Designing a minibinder against a PTS sugar transporter subunit

The target is subunit IIB of a PTS sugar transporter from Lactobacillus: MAKVPSVFFICGNGLGSSLACQMEADDAFKEAGIDVNSNHDSISAAPSLNADVIVSASNFKSQFDNTQIDPHTQIVYLDNIVDKEEIKKKVLPIVKQIARK

The starting design is a helical minibinder of 81 residues: SSPRDRAIARRLIERAERAVEHPEDGELAREALEELRRLLPDAFRLFLEESKGVYEHFLRISPEAGNLFTAKLIIDVLRSQ

Modelled complex:
């Protein structure tokens, strides 16, 4: 039975940059024909999220290393959060794998 | 925030949501943003901070992408208040 993956975009204050990344990723998900439940939030909300995937910028890795995140949540780091090709390369395979479960 | 400010924010969110529905009509996003600037200036300042460097990216994609980002960011800023 296919699952709709839950993906949270978390970088910066959870507003402008997180929204921008989400918009590019949603476009990539649409192009690939995959349903994803996408959201964005601040890094302070991360411990309380019930997400399958968190997508963030590489410069936030140390903050996530110091934050308690659900061990089942996969964290993906992007070097350019609005680069659709990087998103397709790094995020799309993971959400497709989760959707098959 | 005051009850008056929350009521204004709720109405502005509704206007911004119409702009999300019609990104091809740039006047909707522009008008929502102008109302934000006029009625809720602290929220407008946050909008400016969060749009910096990102709005230009979407504008290079298309005018519609810029309008959509603007409208969605207005909603997010207002809900963060």
């Amino acid at each position: 039975m296919a699952k709709v993956p839950s993906v949270f975009f978390i970088c910066g204050n959870g507003l402008g940059s997180s929204l921008a990344c989400q918009m590019e990723a949603d476009d990539a998900f649409k192009e690939a024909g995959i349903d994803v439940n996408s959201n964005h939030d601040s890094i302070s909300a991360a411990p309380s999220l019930n997400a399958d995937v968190i997508v963030s910028a590489s410069n936030f890795k140390s903050q996530f290393d110091n934050t308690q995140i659900d061990p089942h949540t996969q964290i993906v780091y992007l070097d350019n959060i609005v680069d659709k090709e990087e998103i397709k390369k790094k995020v799309l395979p993971i959400v497709k794998q989760i959707a098959r479960k | 925030s005051s009850p008056r400010d929350r009521a204004i924010a709720r109405r502005l969110i509704e206007r911004a949501e119409r702009a999300v529905e019609h990104p091809e009509d740039g006047e909707l996003a522009r008008e929502a943003l102008e109302e934000l600037r006029r009625l809720l200036p602290d929220a407008f300042r946050l909008f400016l901070e969060e749009s910096k460097g990102v709005y230009e990216h979407f504008l290079r994609i298309s005018p519609e992408a810029g309008n959509l980002f603007t409208a969605k960011l207005i909603i997010d800023v207002l809900r963060s208040q």

The site centers on a helical stretch of the target that presents the nonpolar L15, L19, A20 and M23, the small G16 and S17, and the acidic E24 and D27. Around it lie the target's H40, on a strand, and N13, I81 and V82, in loops.

The binder meets this surface with L46 and E50 from its third helix, H57 and F58 from its fourth, and L68, F69, K72, L73 and D76 from its fifth. None of these binders has been made or tested, so every structure and outcome is computed. We compare each variant with the reference, the best design so far, which is at first the starting design. Every change is to the binder.

What does D76Y, in the fifth helix, do to binding strength? Predicted binding decreases. The aspartate forms a hydrogen bond with the target's H40, whereas the tyrosine variant cannot be placed on the target with confidence. A large ring may be hard to accommodate in this particular design, but without a reliable structure that remains a guess. We keep the starting design.

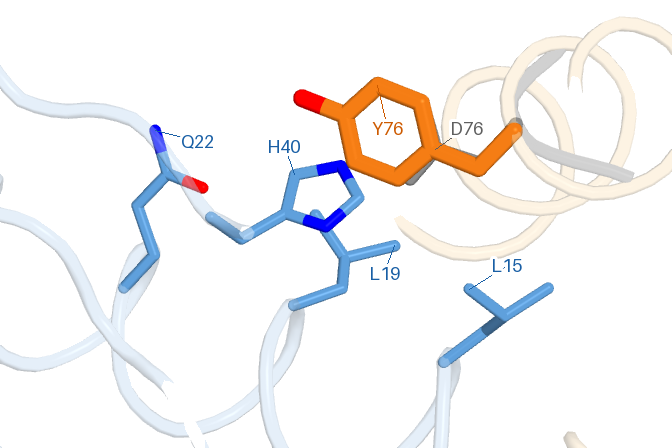
D76Y beside the target's L15, L19, Q22 and H40, with the old side chain in gray, the new one in orange and target residues in blue. The close-ups each come from a single predicted structure, whose polar contacts are dashed; the text counts only contacts that most of the models share.

Does L68Y, earlier in the same helix, reduce how well the binder holds on? Yes, the modelled hold is reduced, and L68 stays. Leucine rests against the target's M23, a natural pairing of nonpolar side chains. Tyrosine is larger and has a polar tip, either of which might spoil the fit, though the position of this variant on the target is too uncertain to tell.

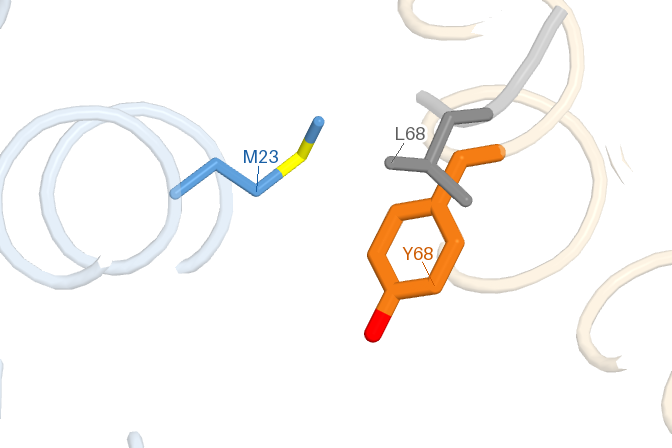
L68Y next to the target's M23.

Would you expect L73E, also in the fifth helix, to loosen the binder's hold? Yes, it is predicted to loosen greatly. L73 lies against the target's L15, and with glutamate no dependable bound arrangement emerges. A likely reason is that a charge pressed against a hydrocarbon surface gives up its water and finds no partner in return.

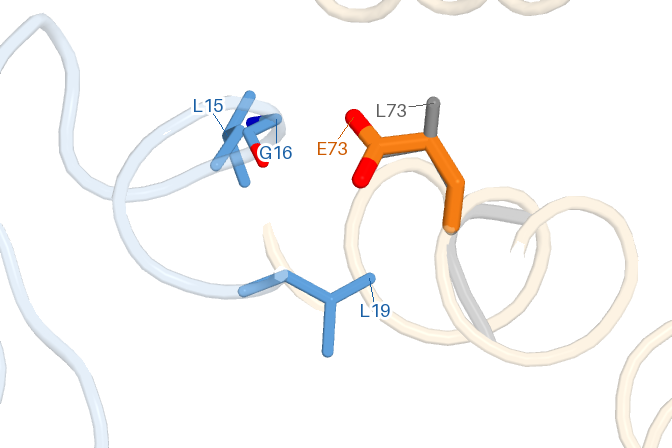
L73E, overlaid on the earlier design's pose, with the target's L15, G16 and L19.

Is the L73V variant, then, a poorer binder than the reference? Yes, it is computed to be poorer, though by less than the glutamate variant. Again we have no trustworthy structure. Valine is nonpolar, but it is shorter than leucine and less suited to a helix, so it may cover the target's L15 less well. L73 stays.

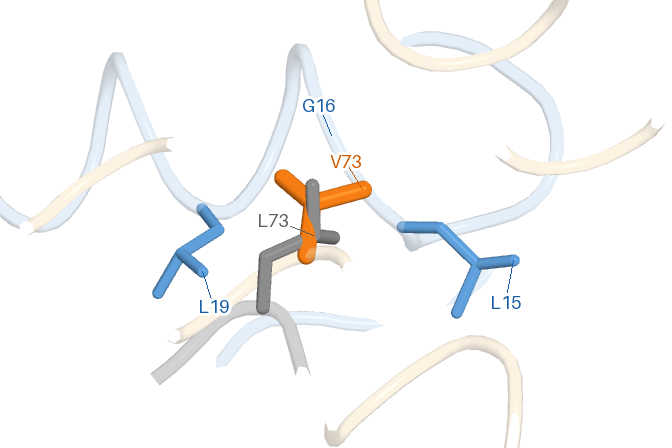
L73V facing the target's L15, G16 and L19.

Is A65R, in the fifth helix, an upgrade or a downgrade for binding? It is a large predicted upgrade. Alanine only grazes the target's M23. Arginine donates a hydrogen bond to that residue's backbone and forms a salt bridge with the target's D27. Its length and positive charge appear to suit the acidic edge of the site, which a methyl group cannot reach. This variant becomes the reference.

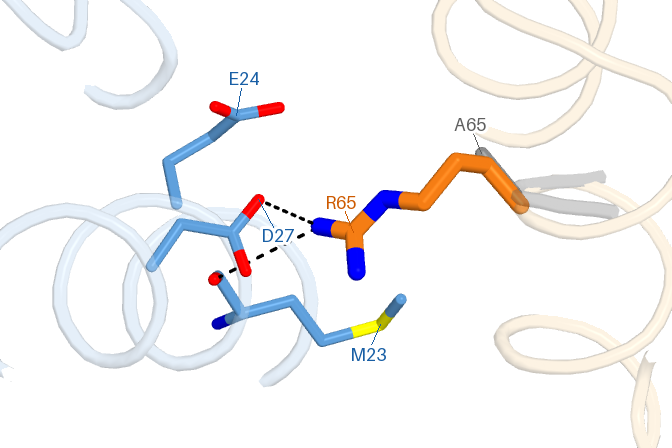
A65R with the target's M23, E24 and D27.

How does R65Y, at that same position, affect binding strength? Computed binding falls sharply, so R65 stays. Tyrosine leans on the target's M23 and D27 and hydrogen bonds to D27, but the salt bridge and the backbone bond are gone. The binder's L46 also leaves the target's L15, and its F58 leaves the target's E24. A neutral hydrogen bond seems a poor substitute for the charge pair.

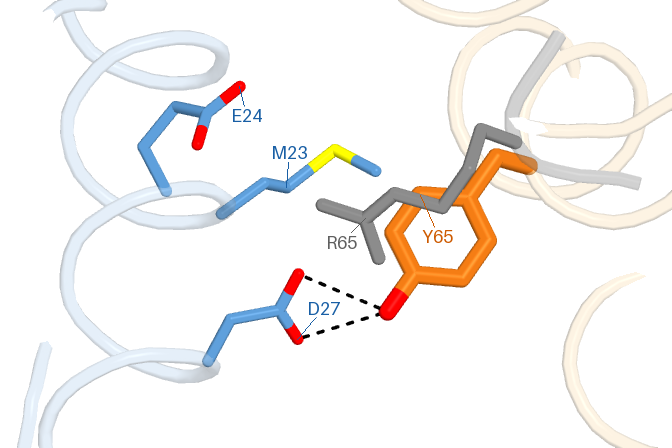
R65Y beside the target's M23, E24 and D27.

Does D76S weaken the binder's grip on the target? No, the predicted grip becomes firmer. Aspartate both touches and hydrogen bonds to the target's H40, while serine keeps just the hydrogen bond. The gain comes even though the binder's R65 loses its bond to the backbone of the target's M23. Perhaps it helps to shed a charge near nonpolar surface while keeping a partner for the histidine. The reference now carries A65R+D76S.

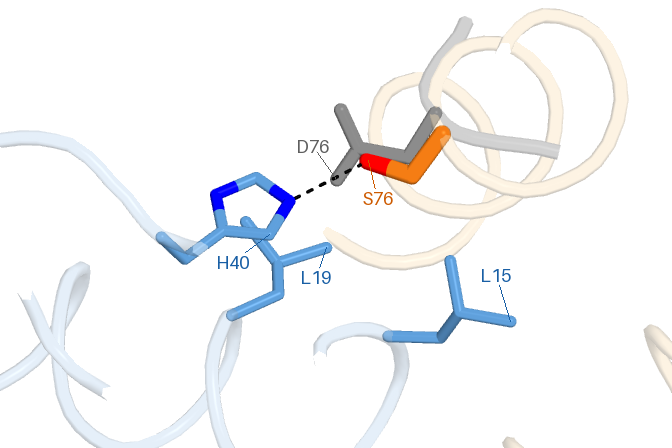
D76S near the target's L15, L19 and H40.

Should we expect S76F to loosen that hold? Yes, the modelled hold loosens a great deal, and we keep serine. Phenylalanine trades the hydrogen bond to the target's H40 for packing against its L15, L19 and H40. Elsewhere, the binder's L46 loses the target's L15, and the binder's E50 lets go of the target's N13 to touch G14 and hydrogen bond to the L15 backbone. In this design, the ring seems to fit only by disturbing other contacts.

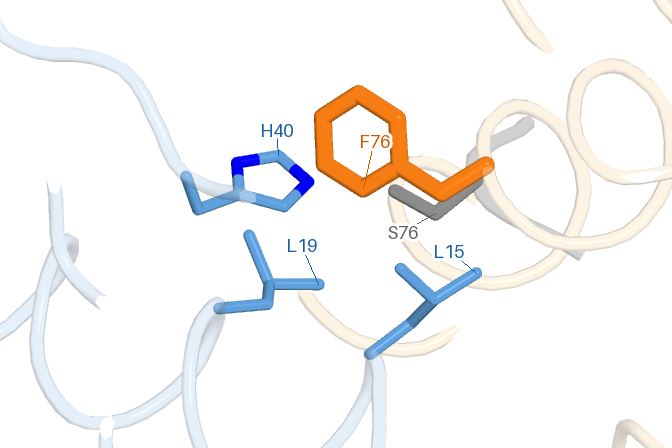
S76F with the target's L15, L19 and H40.

Does V54Y, in the fourth helix, make a poorer binder than the reference? No, it is predicted to make a better one. Valine scarcely reaches the target's G16 and A20. Tyrosine lies against both, and against the target's S17, I81 and V82, so it probably fills the room that the small residues leave beside the loop. The binder's F69 also gains the target's A20, and its R65 regains the backbone bond to the target's M23. We carry V54Y+A65R+D76S forward.

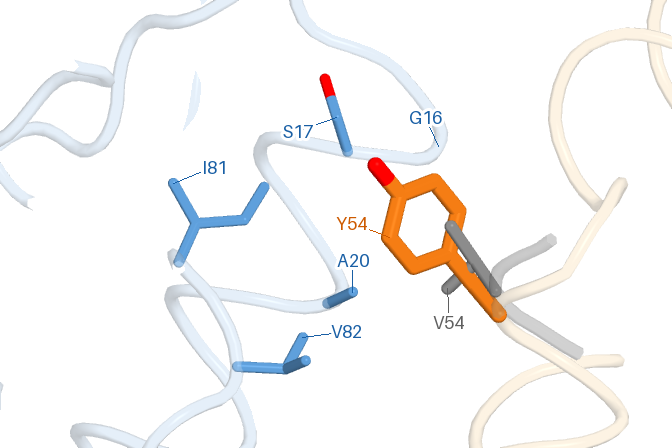
V54Y among the target's G16, S17, A20, I81 and V82.

Is V77A, in the fifth helix, an upgrade or a downgrade? Neither, as the prediction is a sideways move. Valine and alanine alike only brush the target's L15, so trimming the side chain presumably removes little of value. The binder's S80 settles against that leucine without evident benefit, and the reference stands.

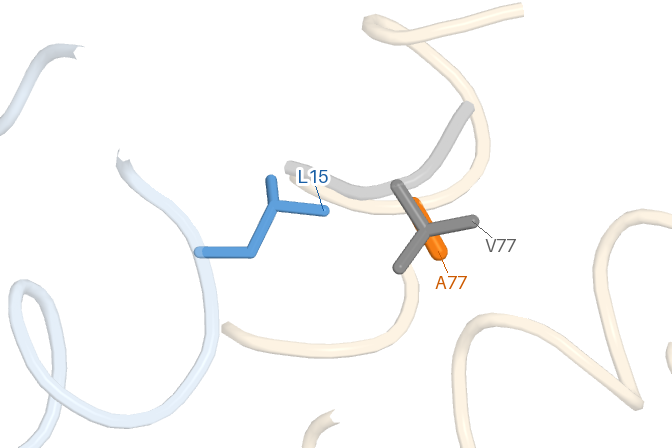
V77A near the target's L15.

What is the impact of F69I, in the fifth helix, on binding strength? Predicted binding drops steeply. Isoleucine meets the same target residues as phenylalanine, L19, A20 and M23, and the visible loss is between the binder's Y54 and the target's G16. That hardly explains so large a fall. A broad, flat ring may cover this patch in a way that a smaller, branched side chain cannot. F69 stays.

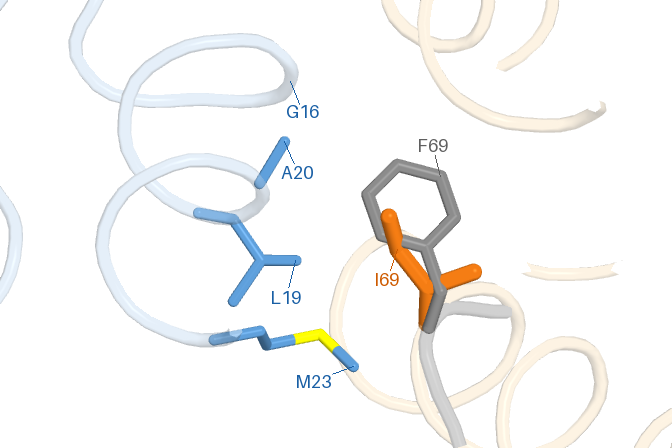
F69I facing the target's G16, L19, A20 and M23.

Does S76I reduce how well the binder holds the target? No, the computed hold is about the same. Isoleucine gives up the hydrogen bond to the target's H40 and nestles against its L15, L19 and H40, while the binder's L73 loses touch with the target's L15. The gains and losses plausibly cancel, and serine remains in the reference.

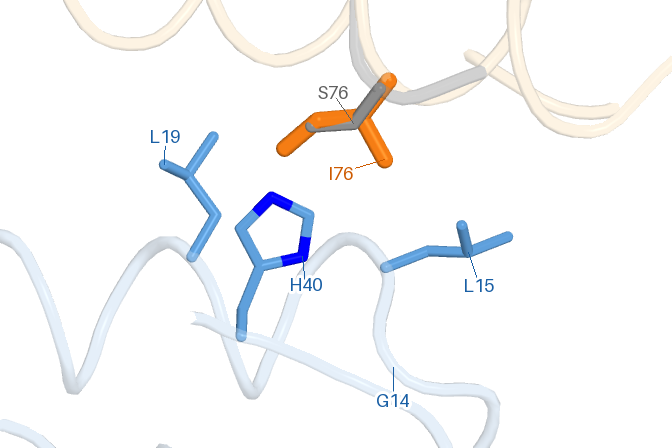
S76I beside the target's G14, L15, L19 and H40.

Would you expect Y54F to loosen the hold? No, the predicted hold is essentially unchanged. Phenylalanine is tyrosine without the hydroxyl, and it covers the same G16, S17, A20, I81 and V82 on the target. We can infer that the ring supplies the advantage over valine. With nothing gained by the swap, Y54 stays.

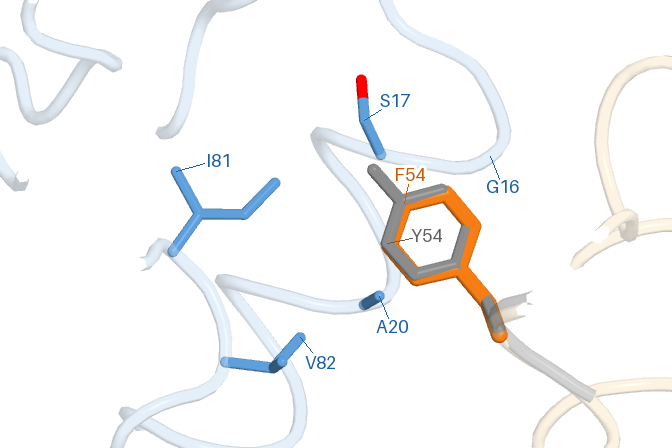
Y54F among the target's G16, S17, A20, I81 and V82.

Is the S80R variant, changed near the end of the chain, a poorer binder than the reference? No, it is modelled as roughly equivalent. Serine makes only glancing contact with the target's L15, whereas arginine lies along it and hydrogen bonds to the backbone of the target's N13. The cost of pinning down a long, flexible side chain may offset these additions. We keep S80.

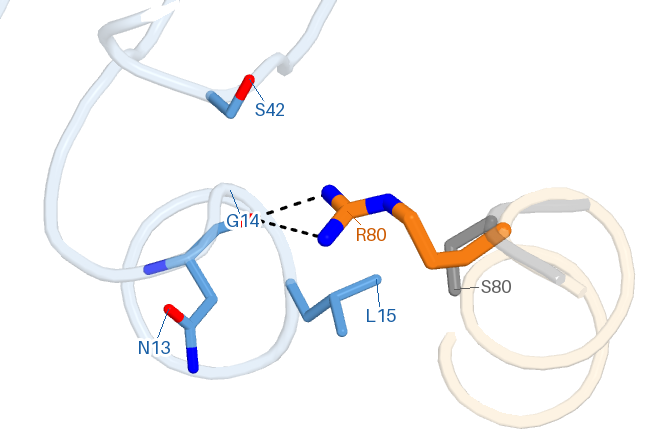
S80R with the target's N13, G14, L15 and S42.

Is F69Y a step up or a step down for binding? Neither, since the two designs are predicted to be about level. Tyrosine keeps the ring against the target's L19, A20 and M23, and also touches the target's G16 and hydrogen bonds to its backbone. That bond may simply repay the cost of taking the hydroxyl out of water. Set beside isoleucine, this suggests that the aromatic ring is what counts. F69 remains.

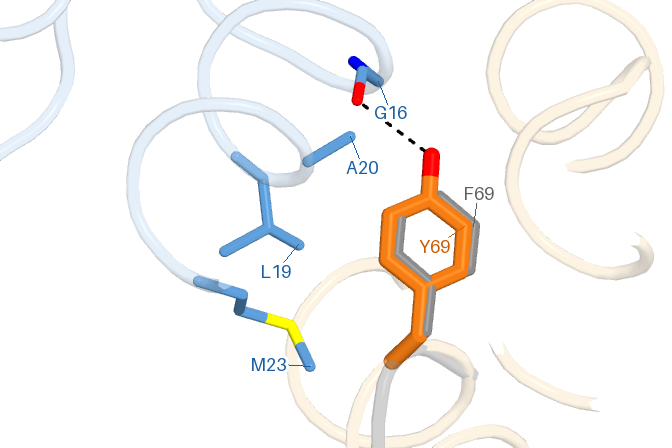
F69Y facing the target's G16, L19, A20 and M23.

What does E50Q, in the third helix, do to binding strength? Computed binding is little affected. Glutamine loses glutamate's hydrogen bond to the target's N13, but still rests on the target's L15 and hydrogen bonds to the backbone of its G16. Neither the negative charge nor the link to the asparagine appears essential. The reference keeps E50.

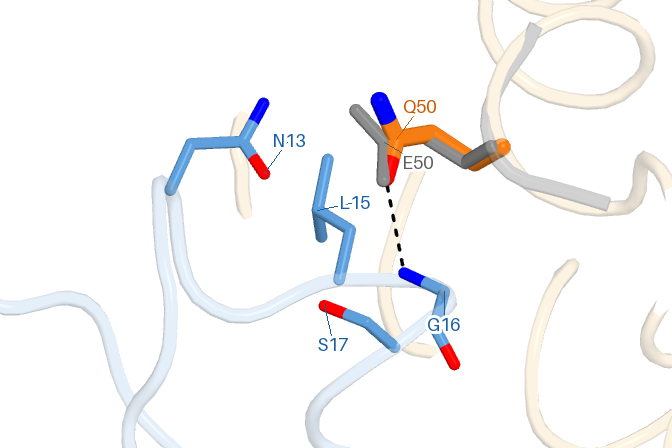
E50Q beside the target's N13, L15, G16 and S17.

And does E50L reduce the binder's hold? Yes, the predicted hold is greatly reduced, so E50 stays. Leucine still meets the target's L15, but its side chain can hydrogen bond to neither N13 nor G16. The binder's L46 and L73 both come away from the target's L15, although its S80 moves in. Since glutamine is tolerated, the backbone bond looks like the important loss, perhaps because it helps to seat the binder.

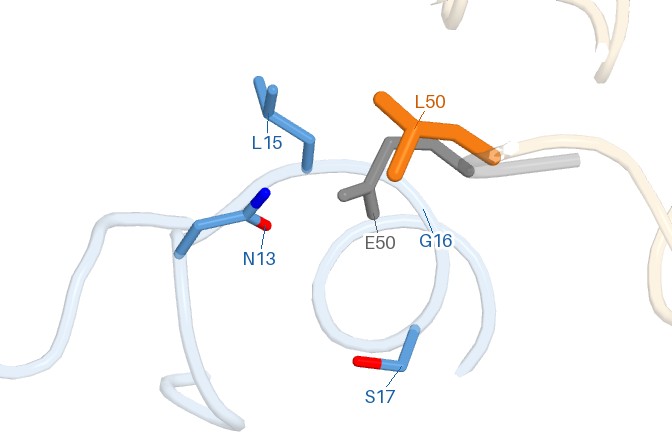
E50L beside the target's N13, L15, G16 and S17.

Would you expect K72T, in the fifth helix, to slacken the grip? Yes, the modelled grip slackens, and we keep lysine. Both side chains touch the target's L19, but with threonine the binder's L73 no longer does. Lysine has a long hydrocarbon stem and sits comfortably in a helix, so the short, branched threonine may cover less surface or shift its neighbor.

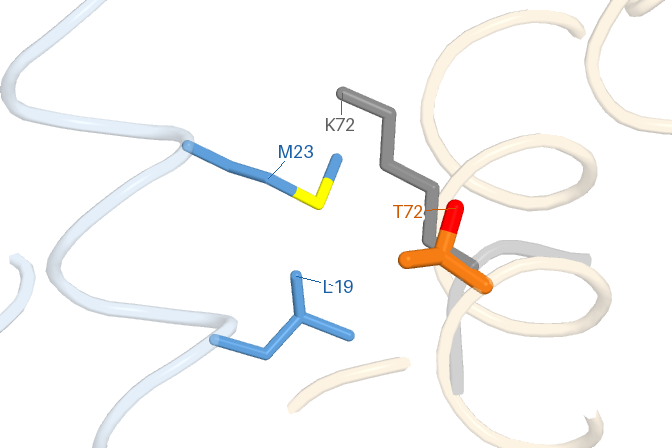
K72T with the target's L19 and M23.

Is the S76Y variant a poorer binder than the reference? No, it is predicted to be about equivalent, and serine stays. Tyrosine packs against the target's L15, L19 and H40 and exchanges the hydrogen bond to H40 for one to the target's Q22, while the binder's S80 gains the target's L15. Why does it fare differently from D76Y and S76F? Its new bond might set it apart from phenylalanine, but both earlier variants also lack Y54, and D76Y lacks R65, so we cannot isolate the cause.

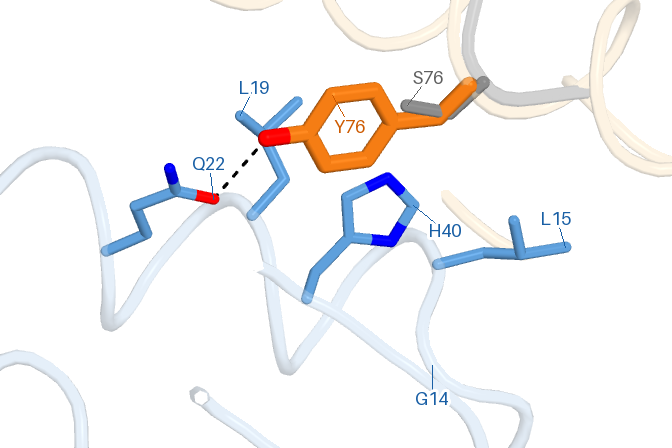
S76Y near the target's G14, L15, L19, Q22 and H40.

The best design overall carries V54Y+A65R+D76S, has a confidently modelled interface, and is predicted to bind far better than the starting design: SSPRDRAIARRLIERAERAVEHPEDGELAREALEELRRLLPDAFRLFLEESKGYYEHFLRISPERGNLFTAKLIISVLRSQ

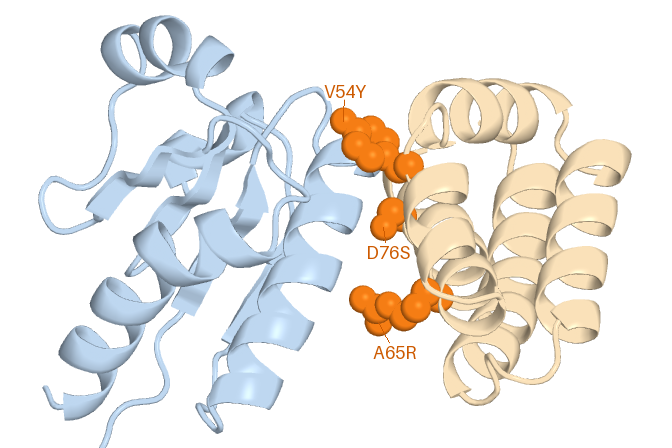
The whole final complex, with the target in pale blue, the binder in pale orange and the side chains that differ from the start as orange spheres.

So what does this target want from a binder? The predictions favor close nonpolar coverage of its helical face, with polar partners at the edges. Binder positions 54 and 69 do best with aromatic rings, phenylalanine or tyrosine, the first spanning the target's G16, S17, A20, I81 and V82, and the second covering its L19, A20 and M23. The binder's L68, K72 and L73 are favored over the replacements tried. Its L46, H57 and F58 complete the interface, although no variant tests them.

Among the polar contacts, the predictions favor arginine at binder position 65, paired with the target's D27, which gives the largest gain. Position 50 calls for glutamate or glutamine to meet the backbone of the target's G16. At position 76, facing the target's H40, serine is preferred to aspartate, and isoleucine or tyrosine does about as well once Y54 and R65 are present. Positions 77 and 80 are indifferent to the changes tried.

The predictions argue against glutamate or valine at 73, leucine at 50, isoleucine at 69, threonine at 72 and tyrosine at 65 or 68. They also counsel care with rings at 76, whose effect seems to depend on the rest of the binder.